Fitting a minibinder to an acid-edged patch on L-threonylcarbamoyladenylate synthase

This site posed a problem of mixed chemistry: a patch of nonpolar side chains, mostly on helices, bordered by aspartates and glutamates. A binder had to cover the greasy part without stranding the charges around it away from water. The target was L-threonylcarbamoyladenylate synthase from a Candidatus Woesearchaeota archaeon, and the binder had 68 residues. All structures and outcomes here were model predictions, and experiments might show something different.

Target sequence: MRCTKENLLEDENLQDLLCENVFIYPTDTIYGLGCDATNDVLVKKIREIKERDERPFSIIAPSKEWIREHCIIPDEGEEWLARLPGPFTLILKLKKPELAAVTTGIGTIGVRIPHNWFSAIVADLGFPVVTTSVNRSGEPHMTSLADLPPRIERQVALVIDDGPLLGRPSTIVRLDLDEVEIISR

Starting binder: QYDFFDLADIFRKEVKEIIKNMSPEEAEKARKIFRKFLLAVYFEYPDKKFDDEEVLELLEELLEKLKQ

Structure prediction before any mutation:
């Protein structure tokens, strides 16, 4: 099912679909494919949609406090947290083993808070949301719903249409190493 | 100072404590009121930084809506 931003904001039943389903949503860069990151069944479904993509996914955090509670923040990391919301992904060490379906068990996680209205929805939900590009592994990412393969659309409960998103993938900031490393794409 | 996401986290924790002793029906009504309130704050003030006084004023407004 497709909905607009206005449809989602006005209809609590559409918002409730986000808790138990896989969905496509806008960010400040590109469209994302997501679900509740704590729900291993849904995360597995995303991997199947992406044809067994074995790479770690990132998450949209519901708050900076969530990030501080779950991640080790190096001294330099506080500056980068202060820049959220924004178009970058912070790679941080987890304080304890969790979200293994998302991380593939590697002890680090990519976290975002996009500068986009959908981030307020995630803040309301209060759980981390998986964020990965809308494409099969190795294919170009989606820039508008005209690019959405029907086979992917049939496998998601909701597609949130916010028009063309012509940004580039987020900048990666590695805060899990001895030195800060910035990777632009 | 507090951005929207700091405020949302503070208010979610407060609402969680309030609904802890409610019936499932009352709790669901409260969560819907909270959701609507948070989204209204975001769309009115998406980039605002809030001081302590403004956070307390918004929290009082939320608590008043939860009483209704």
């Amino acid at each position: 099912m497709r909905c607009t931003k206005e449809n989602l904001l006005e209809d609590e039943n559409l918002q409730d679909l986000l808790c138990e389903n896989v969905f496509i949503y806008p960010t400040d860069t590109i469209y994302g494919l997501g679900c509740d990151a704590t729900n291993d069944v849904l995360v597995k479904k995303i991997r199947e949609i992406k044809e067994r993509d074995e790479r770690p996914f990132s998450i949209i955090a519901p708050s900076k406090e969530w990030i501080r509670e779950h991640c080790i923040i190096p001294d330099e990391g506080e500056e980068w947290l202060a820049r959220l919301p924004g178009p970058f992904t912070l790679i941080l060490k987890l304080k304890k083993p969790e979200l293994a379906a998302v991380t593939t068990g590697i002890g680090t996680i990519g976290v975002r808070i996009p500068h986009n209205w959908f981030s307020a929805i995630v803040a309301d939900l209060g759980f981390p949301v998986v964020t990965t590009s809308v494409n099969r592994s190795g294919e170009p990412h989606m820039t508008s719903l005209a690019d959405l393969p029907p086979r992917i659309e049939r496998q998601v409960a909701l597609v949130i249409d916010d028009g063309p998103l012509l940004g580039r993938p987020s900048t990666i900031v590695r805060l899990d190493l001895d030195e800060v490393e910035i990777i632009s794409r | 100072q507090y951005d929207f996401f700091d405020l949302a986290d503070i208010f979610r924790k407060e609402v969680k404590e309030i609904i802890k002793n409610m019936s499932p029906e009352e709790a669901e009504k409260a969560r819907k009121i909270f959701r609507k309130f948070l989204l209204a704050v975001y769309f009115e003030y998406p980039d605002k930084k809030f001081d302590d006084e403004e956070v307390l004023e918004l929290l009082e407004e939320l608590l008043e809506k939860l009483k209704q």

The starting binder engaged the site with two helices. From the first, Phe4 rested on the target's Ala120, and Phe5 lay among Pro85, Ile113, Ser119 and Ala123. From the second, Leu39, Tyr42 and Phe43 together covered the target's Leu9, Trp117, Ala120 and Ile121, while Arg35 paired with Asp16 and Asp124. Each trial edited the best design so far, called the parent.

The first trial combined R12Q, K13L and L39M, and appeared detrimental to predicted binding. In the parent, Arg12 hydrogen-bonded to the backbone of the target's Ala123, Lys13 formed a salt bridge with Glu69, and Leu39 sat against Leu9, Ala120 and Ile121. The variant could not be placed reliably on the target, so there were no new contacts to read. It had given up two positive charges facing an acidic surface, but no single edit could be blamed.

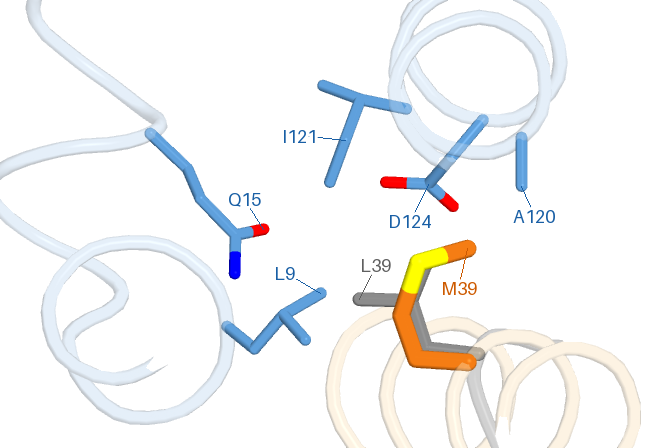
L39M near the target's Leu9, Ala120 and Ile121, with the old side chain gray, the new one orange and target residues blue. In every panel, a dashed line is a polar contact in that particular model; the text goes by what most predictions agree on, which may be fewer bonds.

Modelled binding by the K13A variant trailed that of the parent. Alanine could not keep the first helix's salt bridge to the target's Glu69, and the binder's placement was again uncertain. That charge pair may have helped to position the starting design, although lysine's longer chain could also have mattered.

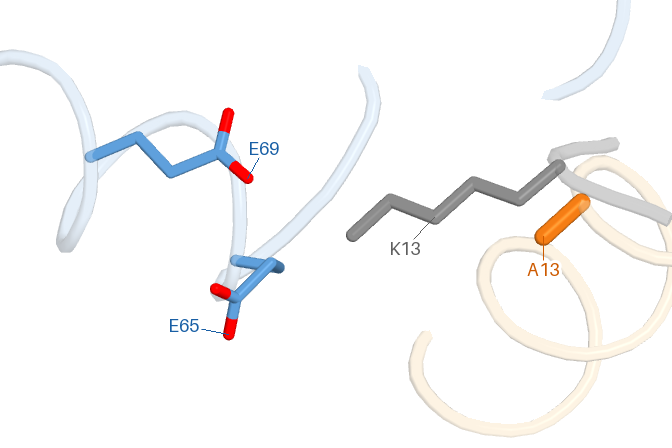
K13A, with the target's Glu65 and Glu69.

Next came L38V, L39F and F43Y, which together seemed to hurt predicted binding. On the second helix, Leu38 had leaned on the target's Asp124, Leu39 had met the nonpolar patch, and Phe43 had touched Lys5, Leu9 and Trp117. No trustworthy binding geometry emerged. Shortening one side chain while enlarging two others plausibly spoiled the fit of this face. The starting design remained the parent.

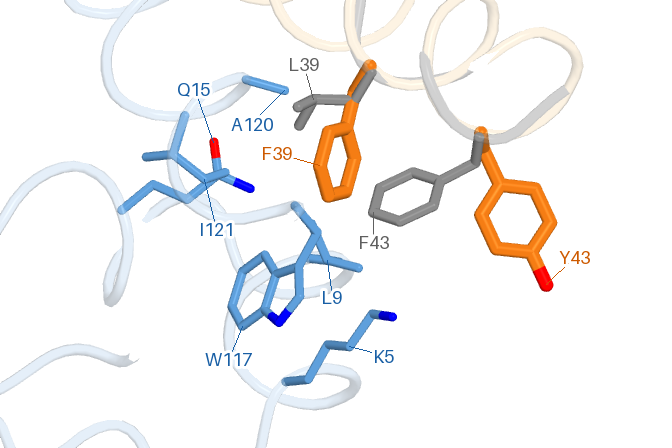
L39F and F43Y laid onto the earlier design's pose, with the target's Lys5, Leu9, Trp117, Ala120 and Ile121.

With F5Y, the binder was predicted to hold the target more tightly. Tyr5 occupied the same place as the phenylalanine, against the target's Pro85, Ile113, Ser119 and Ala123. A hydroxyl might suit a partly polar recess, but no new hydrogen bond appeared, and the contacts did not explain the gain. This variant became the parent.

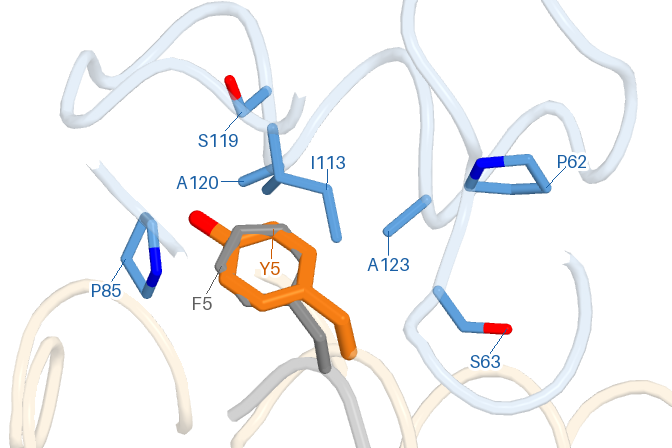
F5Y among the target's Pro85, Ile113, Ser119 and Ala123.

According to the structural model, E28K greatly increased binding. Neither glutamate nor lysine at this position on the second helix made a persistent target contact in this comparison. In the starting complex, however, Glu28 had stood near the target's Asp16, so the likely explanation was electrostatic: reversing the charge could turn repulsion into attraction, even at a distance. Lys28 was carried forward.

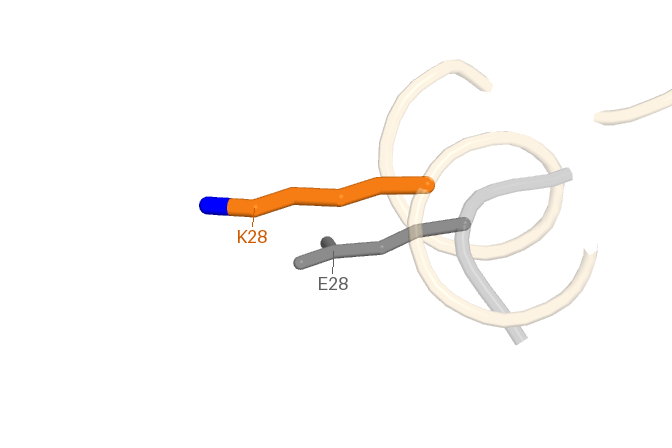
E28K, with no target residue close enough to be drawn.

A8V appeared strongly detrimental to computed binding. Ala8, on the first helix, had only grazed the target's Ala123, and valine made fuller contact with it. Around it, though, the binder's Asp9 left Ser63 and came near the like-charged Glu65, Lys13 lost Glu69, and Arg12 lost Gly126 while gaining a hydrogen bond to the Asp124 backbone. The branched side chain seemed to have nudged the helix out of position, and the parent kept its alanine.

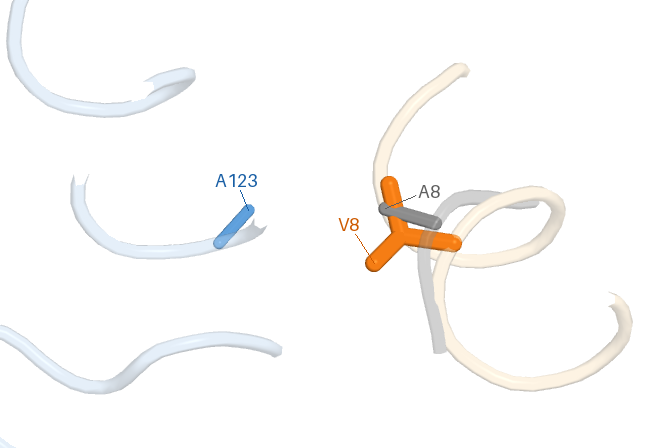
A8V beside the target's Ala123.

Predicted binding by the F34K variant surpassed that of the parent. Phe34, on the second helix, had scarcely reached the target's Asp124. Lysine formed a salt bridge with that side chain and a hydrogen bond to its backbone, though the binder's Asp9 slipped off Ser63. An ammonium group is a much better partner for a carboxylate than a phenyl ring is, which probably accounted for the gain. Lys34 joined Tyr5 and Lys28 in the parent.

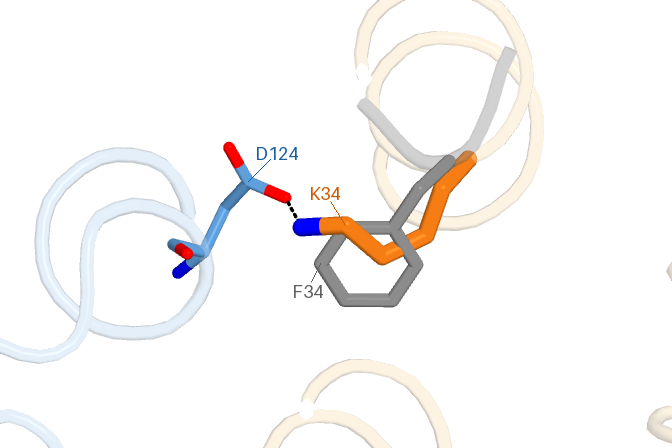
F34K beside the target's Asp124.

Y5K, A8M and R35M, made together, seemed roughly neutral for modelled binding. The binder sat differently on the target. Position 5 left the recess by Pro85 and Ile113, with lysine instead touching Gly126 and hydrogen-bonding to the Asp124 backbone. Met8 lay against Asp124 rather than Ala123, and Met35 met Leu9, giving up the arginine's bonds to Gln15 and Asp124. Because this was another arrangement altogether, it said little about what these positions tolerated in the parent, which was retained.

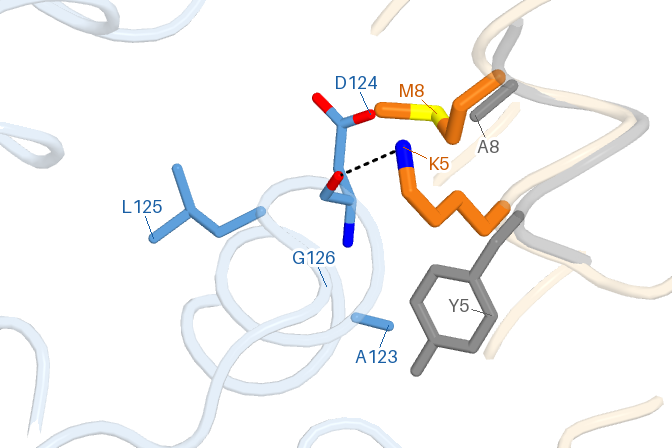
Y5K and A8M, with the old binder laid onto the new pose, near the target's Ala123, Asp124, Leu125 and Gly126.

With D9E, L39N and F43Y, the binder was expected to bind far more loosely. Glu9 kept a negative charge near the target's Glu65. Asn39 touched Leu9 in place of the leucine's contacts with Ala120 and Ile121, and Tyr43 held none of the phenylalanine's contacts. The binder's Lys28 and Arg31 picked up the target's Glu12, but Arg35 lost its bonds to Gln15 and Asp124. A polar amide on the nonpolar patch was a reasonable suspect, although the edits were not separated. None was kept.

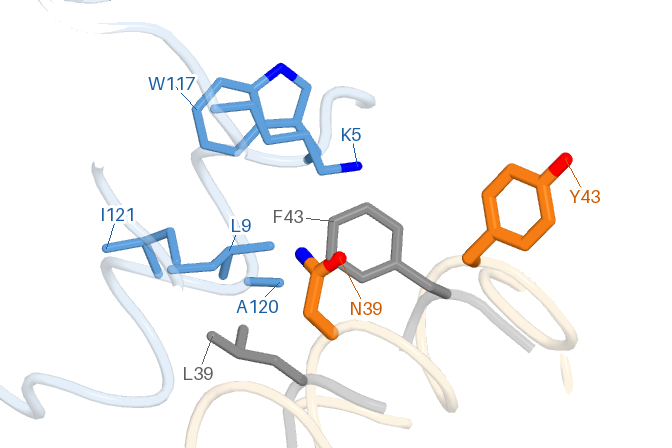
L39N and F43Y, with the target's Lys5, Leu9, Trp117, Ala120 and Ile121.

In the model, the combination of F4Y, I33V and K34L sharply decreased binding. Tyr4 stayed on the target's Ala120, added Ala123 and hydrogen-bonded to Asp124, while position 33 had no lasting target contact before or after. Leu34 gave up the lysine's grip on Asp124, and Arg35 lost its salt bridge there too. A tyrosine hydroxyl was probably poor compensation for those charged partners, though it may have carried a cost of its own. The parent was unchanged.

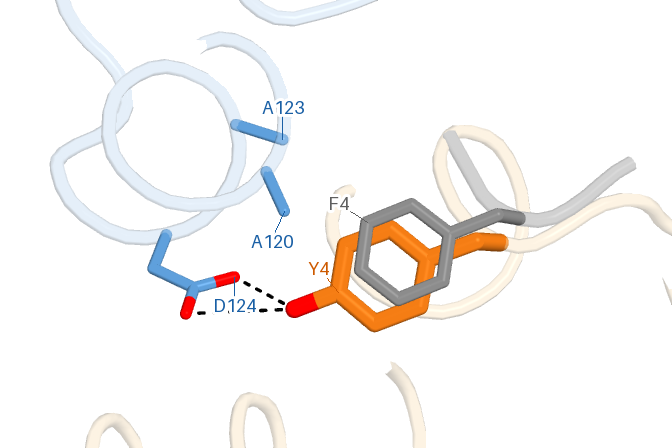
F4Y near the target's Ala120, Ala123 and Asp124.

A8V, now in the parent carrying Lys34, appeared very damaging to predicted binding. Both alanine and valine touched the target's Ala123, so the extra bulk brought no new partner. Meanwhile Arg12 lost Gly126, Lys34 lost its hydrogen bond to the Asp124 backbone, and Leu38 came away from Asp124. Losses on both binder helices suggested that valine acted as a wedge, and it was dropped.

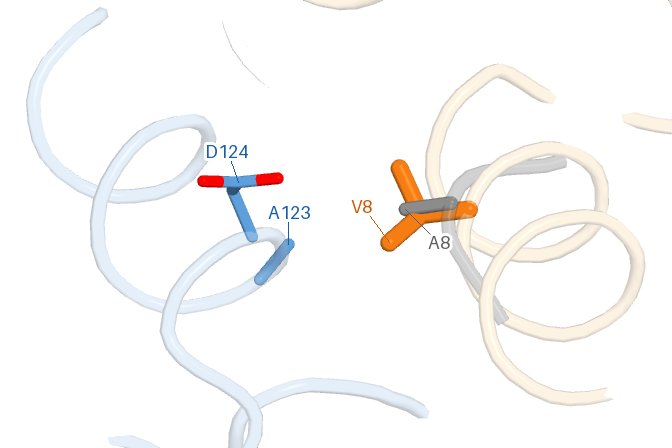
A8V, with the target's Ala123 and Asp124.

Computed binding by the variant with D9A, K32R and F43E exceeded that of the parent. Ala9 removed a carboxylate from beside the target's Glu65, though the binder's Asp6 now lay near it. Arg32 kept the lysine's salt bridge to Glu12 and added one to Glu10. Glu43 exchanged the ring's nonpolar contacts for a salt bridge with Lys5. Elsewhere, Asp3 lost the target's Lys64 and Arg35 lost Gln15. Each edit made electrostatic sense, but the credit belonged to the set, and all three were carried forward.

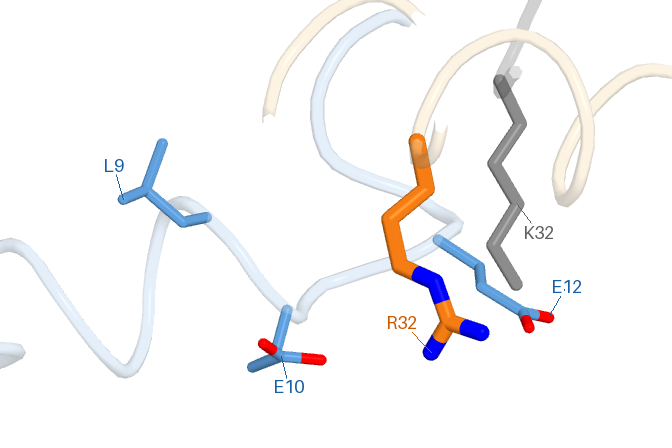
K32R near the target's Leu9, Glu10 and Glu12.

On this new parent, A8V seemed to hurt modelled binding, plainly though less severely than before. Valine still rested on the target's Ala123. The binder's Arg12 shifted its hydrogen bonding from the backbone of Ala123 to that of Asp124 and Leu125, and Leu38 again lost Asp124. The gap at position 8 was apparently too tight for valine, so alanine stayed.

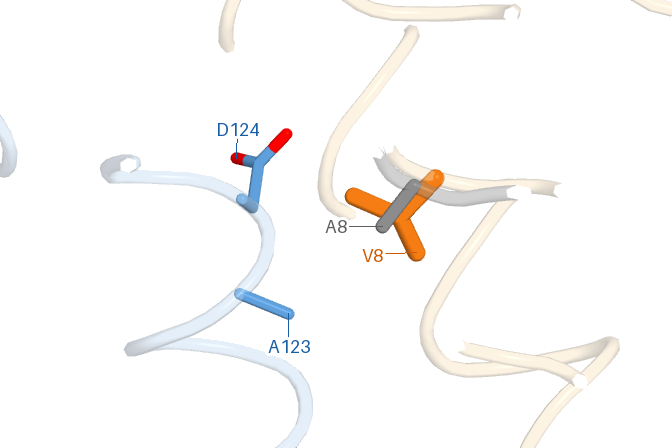
A8V next to the target's Ala123 and Asp124.

With F4Y alone, the binder was predicted to hold the target much more loosely. Tyr4 lay on the target's Ala120 as the phenylalanine had, this time with no hydrogen bond. Other contacts were reshuffled: Asp3 regained Lys64, Lys13 paired with Glu65 and Arg35 regained Gln15, while Arg12 left Asp124 and Lys28 left Glu12. These exchanges did not explain so large a loss. Since tyrosine had also featured in a poor variant when it did form a hydrogen bond, the position may simply have suited a smaller, wholly nonpolar ring. Phe4 was retained.

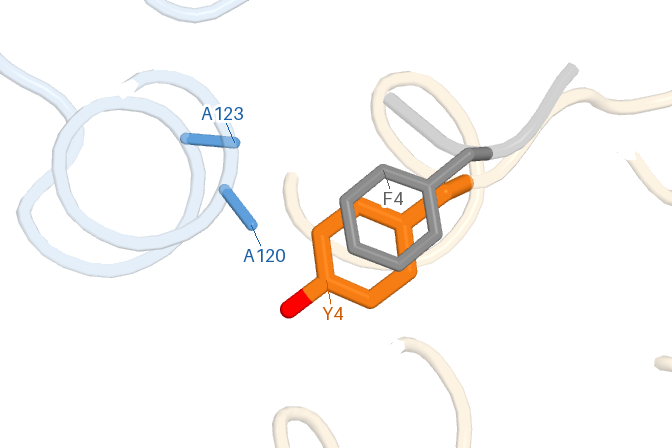
F4Y, with the target's Ala120 and Ala123.

According to the structural model, K13R left binding essentially unaffected. Lys13 no longer had a regular partner on the target in this parent, and arginine found none either. The swap preserved the positive charge, and presumably any longer-range attraction with it. The parent stood.

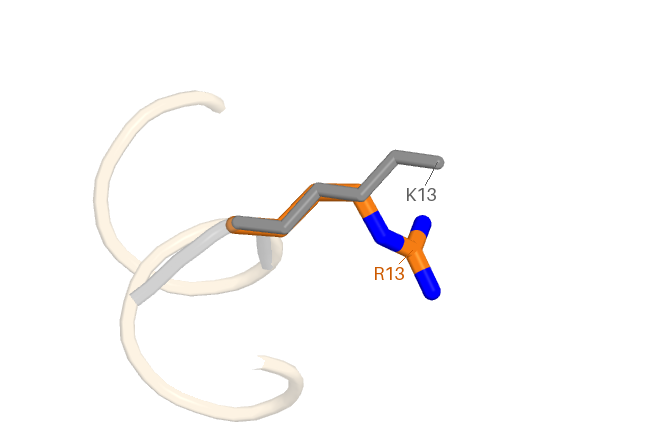
K13R, with no target residue near enough to be drawn.

The best design overall therefore carried F5Y, D9A, E28K, K32R, F34K and F43E. It was predicted to bind far better than the start, with a confidently modelled interface in which Lys28 reached the target's Asp16.

Final binder: QYDFYDLAAIFRKEVKEIIKNMSPEEAKKARRIKRKFLLAVYEEYPDKKFDDEEVLELLEELLEKLKQ

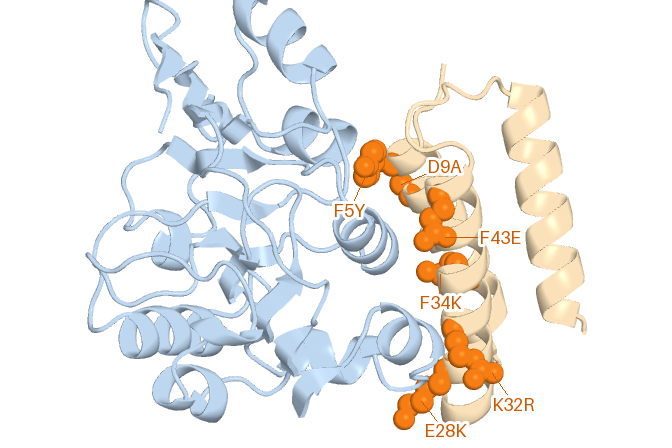
The whole final complex, with the target pale blue, the binder pale orange and the side chains that differ from the start as orange spheres.

The predictions favored a closely fitted nonpolar center. On the binder's first helix, that meant phenylalanine at position 4 over the target's Ala120, tyrosine at 5 by Pro85 and Ile113, and alanine at 8 against Ala123. On the second, Leu39 and Tyr42 covered the region around Trp117 and Ala120, although neither was tested alone. They disfavored valine at 8 and tyrosine at 4, and every variant that replaced Leu39 or put tyrosine at 43 fared worse, always alongside other edits.

Around that center, the predictions favored complementary charge. The clearest cases were lysine at binder position 28, toward the target's Asp16, and at 34, against Asp124. Arg12 and Arg35 anchored to the target's backbone, and a basic residue at 13 looked worth keeping. Arginine at 32 for Glu10 and Glu12, glutamate at 43 for Lys5, and a neutral residue at 9 near Glu65 were supported only as a group. In these models, the things to avoid were carboxylates facing the acidic rim and extra bulk where the helices already met closely.